# Designing a minibinder against a trypsin-like peptidase domain

The target is a trypsin-like peptidase domain-containing protein from Mariprofundus sp. NF; the sequence used here may cover just one domain.

Target sequence: MGSDSDASNRNNIDESIVRVVTPEGGGTGFYINKDGLLITNAHVIESYNEVRVESFAGGHSISCPVVRKVDDYDVALVKCDTVSLPVRLPWKGWVQRGESVNAIGAPFGKPAILTKGVVSNHLTEEELIRSDVEIHPGNSGGPLFNSKWEAIGITTSNYAIPVMGLEGESVDVTVPGITKAIPILRALKVLNIKVHHRK

Starting minibinder, 76 residues: RPRRDPVSSRLYRRGGRYLALLVFDDGTAVAVLIDDDEARAVVYPNAEELVEAVRRLAARYGFVSGNMSAEELLRQ

Predicted starting complex, target first:
Amino acid sequence: MGSDSDASNRNNIDESIVRVVTPEGGGTGFYINKDGLLITNAHVIESYNEVRVESFAGGHSISCPVVRKVDDYDVALVKCDTVSLPVRLPWKGWVQRGESVNAIGAPFGKPAILTKGVVSNHLTEEELIRSDVEIHPGNSGGPLFNSKWEAIGITTSNYAIPVMGLEGESVDVTVPGITKAIPILRALKVLNIKVHHRK
Amino acid sequence: RPRRDPVSSRLYRRGGRYLALLVFDDGTAVAVLIDDDEARAVVYPNAEELVEAVRRLAARYGFVSGNMSAEELLRQ
């Protein structure tokens, strides 16, 4: 009876991922425990201390306080009063160039979108995960999964580079097709979260 | 610091290098060469000047076929 849903764990992963909504816009987030604790980007939260959290299936929306925001690392922690299904987390923080990855996000007003790519950099301690996974508006704050469907990072934005315009103005230009993700274990450390692995 | 998203873009990849060609709503264009840990950008007043400046470079480094036209480089 339940064997089909267990065998096709992709649907269960979608239950761990939510829309995060503010009056100015929104993004994606995901649960990391069973007690409604979720991660998103700080820039998705903006200056709000409370956000609305919507399931991907729709119909369920709750208001959840922001528990912690660390702007320098662009991560935020939100606590919803609900039972939740957490993503799986990796045992190691190691991320390897060429590794297959999947990004999931929920553009505002649209169904969740899954995109695929590969990691394009060798991760050092200060660098973000770079990949060529396609990102849409609204993906910010969502999980980046490895081929084992463990959340290895938090997708944040397309890669952007500062340029000097023709009239001397300084702007950041987005490079579509190259995305950044914050390594998950670094995010958990910065947010001061202890996560119990099975062992 | 303000952020601009292109209205049209093309990304080429060879090994660990990327060449991004970006066109913006005011007609200006940017070429970005990303090589390992470094990125360099050059701004052009329009897409035609971008294409002229980078076509030979893109072909020389193997990002594109040497027969690729300017229109193909920017994706018609």
């Amino acid at each position: 009876m339940g064997s089909d849903s267990d065998a096709s764990n992709r649907n269960n992963i979608d239950e761990s991922i939510v829309r995060v909504v503010t009056p100015e816009g929104g993004g994606t987030g995901f649960y990391i425990n069973k007690d409604g604790l979720l991660i998103t980007n700080a820039h998705v939260i903006e200056s709000y201390n409370e956000v609305r959290v919507e399931s991907f299936a729709g119909g369920h929306s709750i208001s959840c306080p922001v528990v912690r925001k660390v702007d320098d690392y662009d991560v935020a922690l939100v606590k919803c009063d609900t039972v939740s299904l957490p993503v799986r987390l990796p045992w190691k923080g190691w991320v390897q160039r060429g590794e297959s990855v999947n990004a999931i996000g929920a553009p505002f007003g649209k169904p969740a979108i899954l995109t695929k790519g590969v990691v394009s950099n060798h991760l050092t301690e200060e660098e973000l995960i770079r990949s060529d996974v396609e990102i849409h508006p609204g993906n910010s704050g969502g999980p980046l999964f490895n081929s084992k469907w463990e959340a290895i990072g938090i997708t944040t934005s397309n890669y952007a580079i500062p340029v000097m315009g023709l009239e001397g103005e300084s702007v950041d230009v987005t490079v579509p097709g190259i995305t950044k993700a914050i390594p998950i274990l670094r995010a958990l450390k910065v947010l001061n979260i202890k996560v119990h692995h099975r062992k | 610091r303000p952020r601009r998203d292109p209205v049209s873009s093309r990304l080429y990849r060879r090994g660990g290098r990327y060449l991004a060609l970006l066109v913006f709503d005011d007609g200006t264009a940017v070429a970005v060469l990303i090589d390992d840990d470094e990125a360099r950008a050059v701004v052009y007043p329009n897409a035609e000047e971008l294409v002229e400046a980078v076509r030979r470079l893109a072909a020389r480094y193997g990002f594109v076929s040497g027969n690729m036209s300017a229109e193909e480089l920017l994706r018609q």

The site is built from target strands and their neighboring loops. It includes the largely hydrophobic stretches Tyr159 to Leu166 and Val171 to Ile178, along with polar residues such as Arg97, Ser120, His122 and Asp132. Throughout, residues numbered up to 76 are the binder's, and those from 97 upward are the target's.

All structures and effects on binding come from a computational model's assessment of the interface, not from measurement. Each step edits the parent, meaning the best design so far, and is compared with it.

## 1. V32Y+A41V

This pair is predicted to weaken binding greatly. In the parent, the binder's strand residues Val32 and Ala41 rest on the target's Ile161 and Val163. Both edits add bulk, which may crowd a close hydrophobic fit. The variant has no reliably modelled position on the target, so its contacts are unknown. The parent stays.

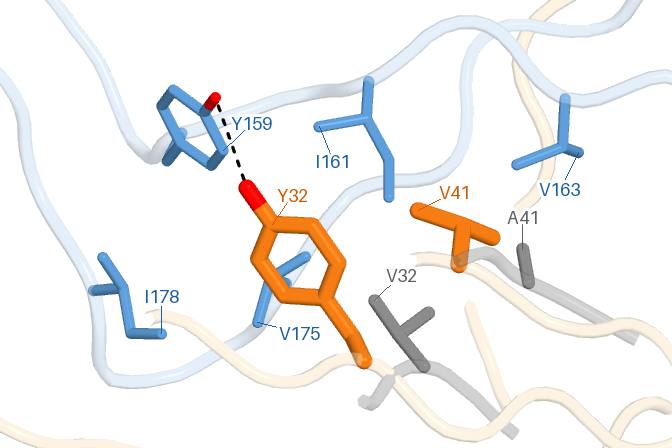
V32Y+A41V near target Ile161, Val163 and Val175, with old side chains gray, new ones orange and target residues blue. In every panel, a dashed line is a polar contact in that particular model; the text counts only contacts that most of the models share.

## 2. P6L+R13W

Predicted affinity falls steeply. The binder's Pro6 holds a loop against target Thr174 and Pro176, while Arg13, on the first strand, forms a salt bridge with Asp132. Leucine gives up proline's rigidity, and tryptophan has no charge to offer the aspartate. Either could matter, but no dependable complex emerges, and both edits are dropped.

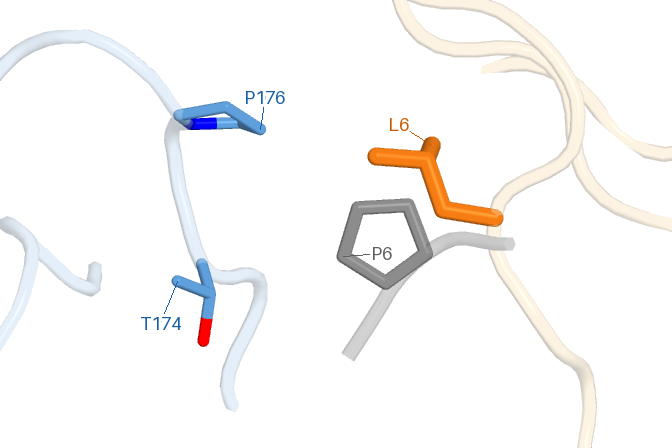
P6L beside target Thr174 and Pro176.

## 3. P2Y+L11F

The two aromatic substitutions are predicted to be very harmful. The binder's Pro2, in the N-terminal loop, touches target Val171 and hydrogen-bonds through its backbone to Asp172. Leu11, on the first strand, lies against Gly177 and Ile178. Large rings may fit these surfaces poorly, although the variant's placement is too uncertain to show this. Neither edit is kept.

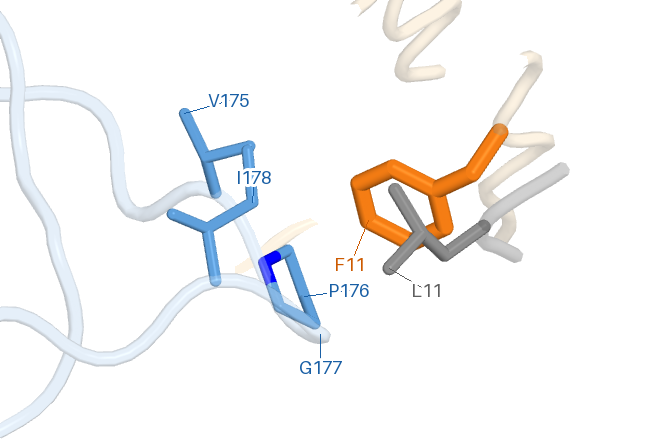
L11F with target residues Val175 to Ile178.

## 4. P2Y+S9L+D36E

These edits are predicted to be strongly deleterious. Tyrosine again replaces Pro2 beside target Val171. Leucine enlarges the small strand residue Ser9, which touches Pro176, and glutamate lengthens Asp36, a loop residue whose backbone hydrogen-bonds to Arg130. Again the model cannot place the binder with confidence. Tyr2 is a shared suspect with step 3, but is never tested alone. The parent is unchanged.

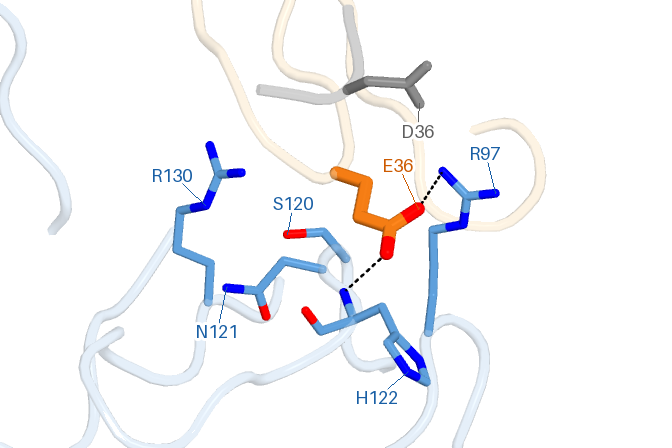
D36E near target Arg97, His122 and Arg130.

## 5. P2I+D5E+G16L

This combination is predicted to strengthen binding. Ile2 preserves proline's contact with target Val171 and the backbone bond to Asp172. The longer Glu5 keeps the hydrogen bond to Thr174 and now also lies against it. In another binder loop, Gly16 had no steady contact, whereas Leu16 reaches Arg97 and Gly98.

Elsewhere, the binder's Tyr18 switches its hydrogen bond from Ser120 to Asp132, Arg3 bonds to the Asn158 backbone, and Arg4 leaves Val171. Added packing is a plausible explanation, though no single edit can take the credit. This design becomes the parent.

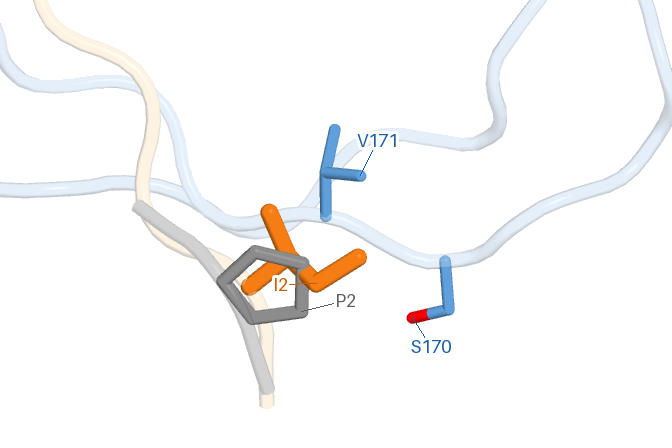
P2I beside target Ser170 and Val171.

## 6. R13D+L22V+F24Y

A large drop in predicted affinity follows. Asp13 puts a negative charge where arginine paired with the target's negative Asp132. On the binder's second strand, Leu22 and Phe24 both contact Val173; one is shortened and the other gains a polar hydroxyl. Charge repulsion and poorer packing are reasonable guesses, but there is no trustworthy complex to inspect. The edits are discarded.

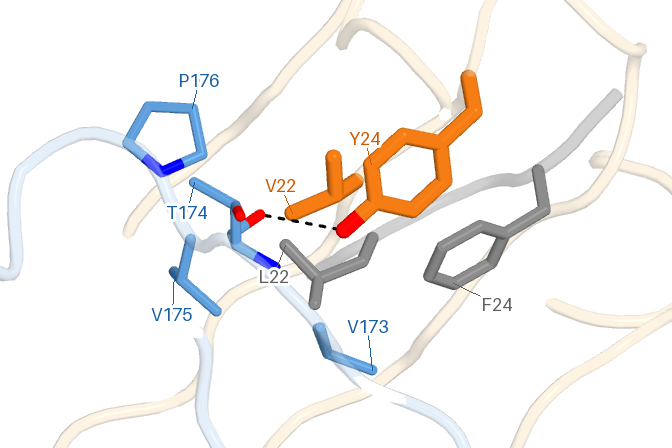
L22V+F24Y with target residues Val173 to Pro176.

## 7. P6V+I34V

Together these are predicted to weaken binding severely. The binder again loses the Pro6 ring that sits on target Thr174 and Pro176, while strand residue Ile34, which contacts Tyr159, loses a carbon. The variant's position is unresolved. Taken with step 2, this suggests that proline helps shape the loop, though Val34 may contribute. The parent stands.

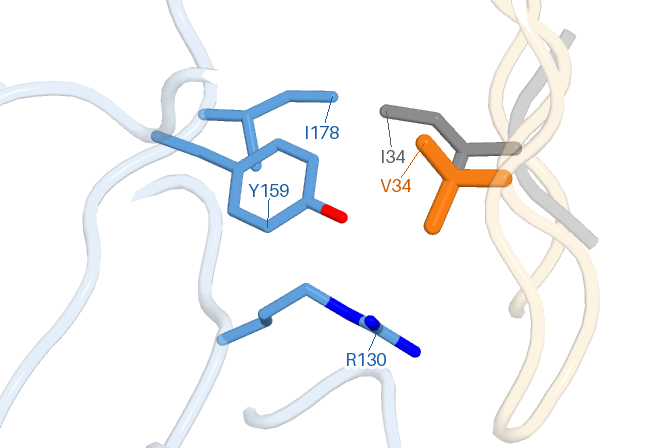
I34V near target Arg130, Tyr159 and Ile178.

## 8. R3K+E5A+A39L

This set is predicted to be neutral. Lys3 loses arginine's hydrogen bonds to target Thr174 and the Asn158 backbone, and remains near the like-charged Lys180. Ala5 gives up its bond to Thr174 and only grazes it. On the fourth strand, Leu39 makes marginal contact, as alanine did.

The binder's Asp35 gains a salt bridge with Arg97 and Asp36 a bond to the His122 backbone, while some packing shifts elsewhere. The lost hydrogen bonds therefore seem dispensable or compensated. The edits are not carried forward.

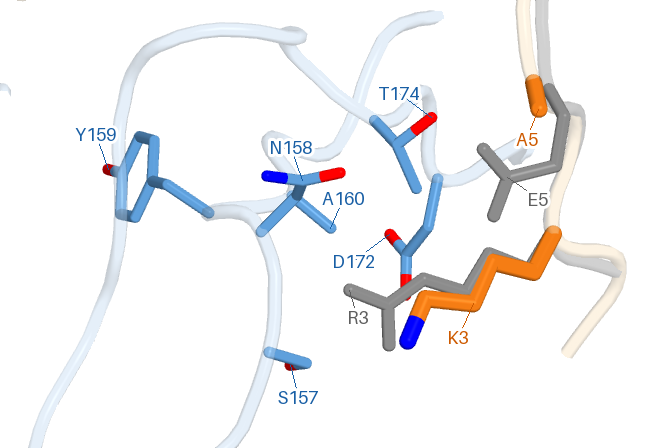
R3K+E5A near target Asn158, Asp172 and Thr174.

## 9. L11N+V30I

Predicted affinity falls sharply. Asn11 trades leucine's packing against target Gly177 and Ile178 for a hydrogen bond to the Pro176 backbone. Ile30, on the third strand, contacts Val173 more fully than valine did, but the binder's Leu22 loses that contact. Pro6 also leaves Thr174, and Tyr18 loses its bond to Asp132. A polar group seems a poor substitute for leucine on this nonpolar patch. The parent is retained.

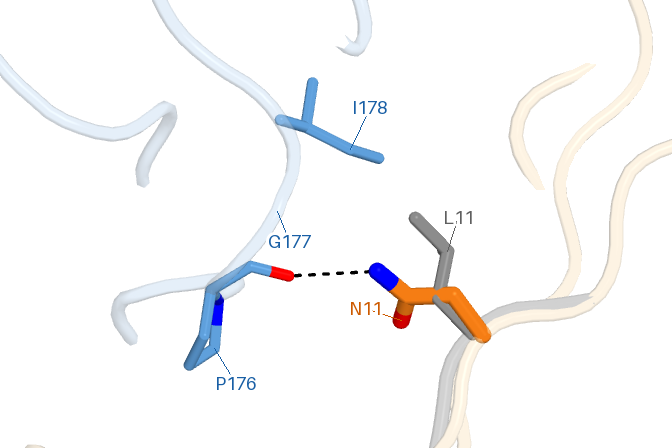
L11N beside target Pro176, Gly177 and Ile178.

## 10. R13K+Y61F

These conservative edits are predicted to be beneficial. Lys13 keeps the salt bridge with target Asp132, in contrast to the tryptophan and aspartate tried earlier, which lack a positive charge. Binder loop position 61 has no steady target contact with either ring, and Val32 loses a contact with Val175. The contacts do not explain the gain. Both edits enter the parent.

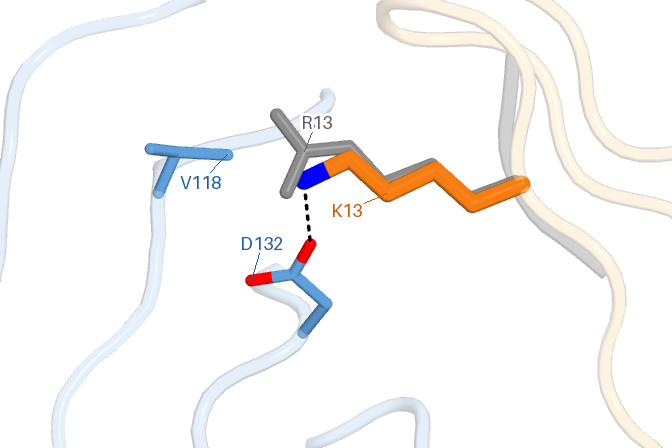
R13K with target Val118 and Asp132.

## 11. I2A+E5D+L16G

Shrinking these three residues is predicted to be very harmful. Ala2 keeps the backbone bond to target Asp172 but no longer packs against Val171. Asp5 retains only the hydrogen bond to Thr174, and Gly16 loses Arg97 and Gly98. The binder's Asp36 also loses a bond to His122. This largely undoes step 5 and supports the value of packing; since step 8 tolerates Ala5, positions 2 and 16 are the likelier causes. The edits are rejected.

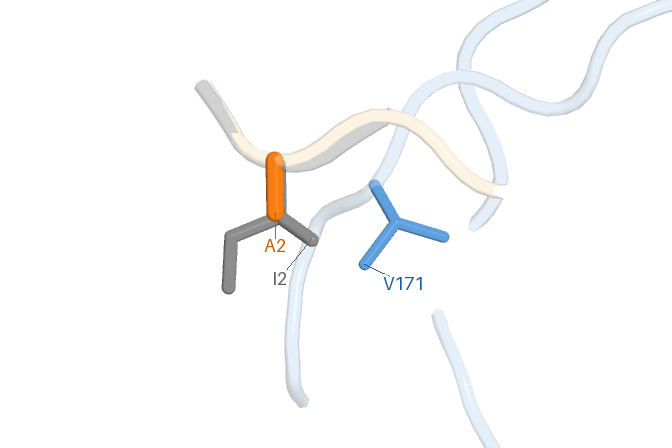
I2A beside target Val171.

## 12. I2V+Y18R

The pair is predicted to weaken binding greatly. Val2, like alanine, keeps its backbone bond but falls short of target Val171. On the second strand, Tyr18 lay against Ser120, Asp132 and Ile178 and hydrogen-bonded to Asp132. Arg18 forms a salt bridge with Asp132 but retains packing only with Ile178. Other binder contacts shift both ways. The new charge pair apparently cannot offset the losses, and the parent stays.

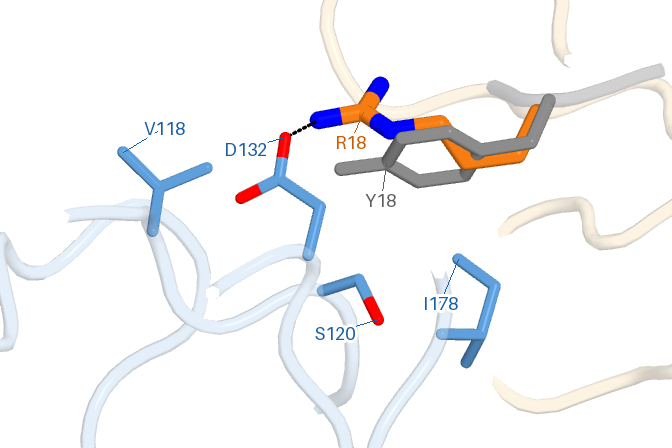
Y18R among target Val118, Ser120, Asp132 and Ile178.

## 13. R4M+L22D+Y44F

These edits are predicted to be strongly deleterious. Met4 preserves the loop's contact with target Val171 and its backbone bonds to Asp172 and Thr174. Phe44, on the fourth strand, only brushes Leu166, as tyrosine did. Asp22, however, loses leucine's packing with Val173 and puts a charge beside a hydrophobic surface, making it the likeliest cause. None is kept.

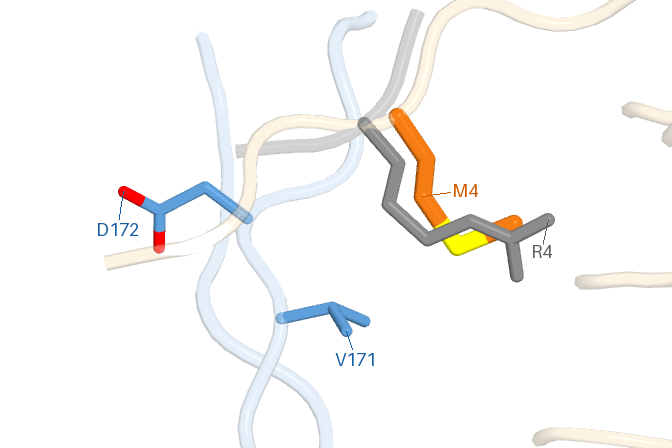
R4M beside target Val171 and Asp172.

## 14. F24L+A58L

This pair is predicted to be harmless, with no clear gain. Leu24 makes only light contact with target Val173, and Leu22 loses its packing there too. Position 58, in the binder's helix, has no steady target contact before or after. New contacts of Val32 with Val175, Ile34 with Ile178 and Asp37 with His122 may compensate. Less packing on Val173 thus seems tolerable when the side chains stay nonpolar. The parent remains.

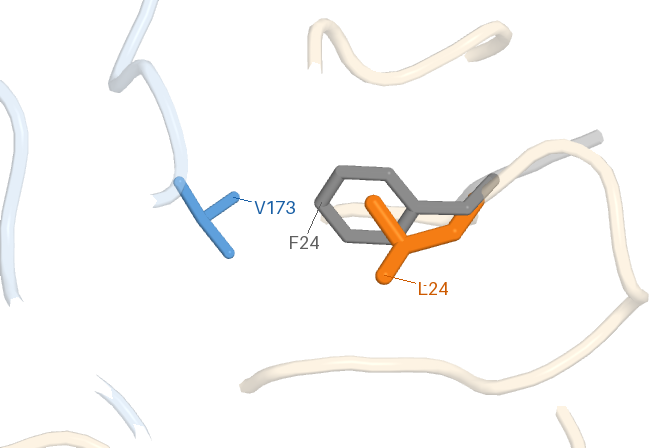
F24L beside target Val173.

## 15. E5K+L11V+L16F

Predicted affinity falls a long way. Lys5 loses the hydrogen bond to target Thr174, and the shorter Val11 gives up its packing on Gly177 and Ile178. Phe16 keeps Arg97 and Gly98 and adds Ser120, but the binder's Tyr18 loses its bond to Asp132 and Pro6 leaves Thr174. With steps 3 and 9, this suggests that position 11 needs leucine's size and shape, although no step isolates it. The edits are dropped.

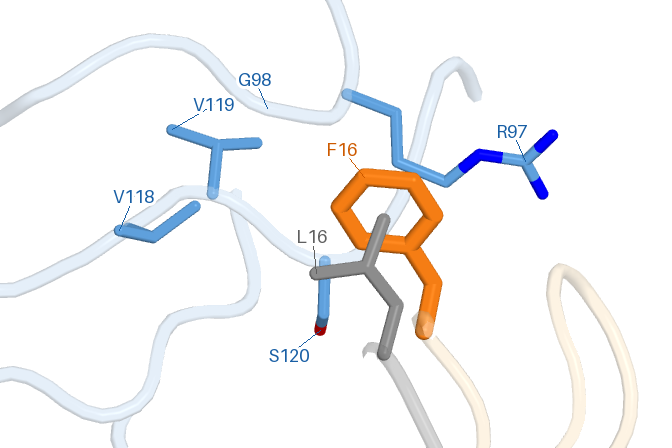
L16F near target Arg97, Gly98 and Ser120.

## 16. E38K+G62E

These edits are predicted to be helpful. Both lie in binder strands, and neither position has steady target contact before or after. Elsewhere, the binder's Arg3 gains packing with Asp172, and Asp36 settles against His122 and bonds to its backbone. Asp36 loses a salt bridge with Arg97, Asp37 its bond to the His122 backbone, and Ala41 its contact with Ile161. Any benefit is presumably indirect; the contacts give no clear cause. Both edits are kept.

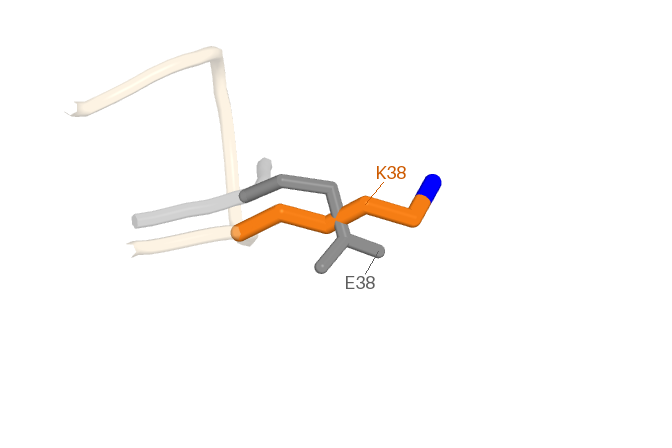
E38K, with no target residue close enough to be drawn.

## The resulting design

The best design comes from step 16 and carries P2I+D5E+R13K+G16L+E38K+Y61F+G62E. Its interface is confidently modelled, and it is predicted to bind much more strongly than the starting design.

Final sequence: RIRREPVSSRLYKRGLRYLALLVFDDGTAVAVLIDDDKARAVVYPNAEELVEAVRRLAARFEFVSGNMSAEELLRQ

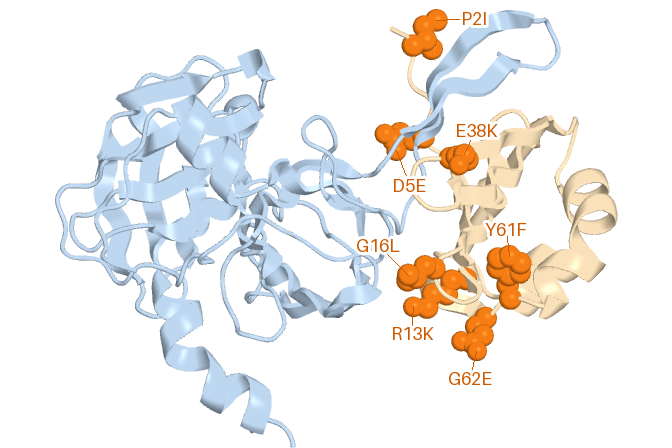
The final complex, with the target pale blue, the binder pale orange and side chains that differ from the start as orange spheres.

## What this target wants from a binder

The predictions favor an N-terminal loop whose backbone, at binder positions 2 and 4, hydrogen-bonds to target Asp172 and Thr174. Position 2 should reach Val171, as isoleucine does, and proline is favored at 6. The side-chain hydrogen bonds at positions 3 and 5 appear less important.

They also favor a well-fitted nonpolar face on the binder's strands: Leu11 against Gly177 and Ile178, Leu22 and Phe24 against Val173, Val32 and Ile34 against Ile161 and Tyr159, and Ala41 and Val43 against Val163. Around it, the preferred arrangement has a positive residue at 13 and tyrosine at 18 meeting Asp132, leucine at 16 reaching Arg97 and Gly98, and Asp36 beside His122.

Because every step combines edits, these preferences are inferences. The predictions argue against losing the positive charge at 13, putting polar or charged groups at 11 or 22, shrinking positions 2 or 11, and adding bulky rings at 2, 11 or 32.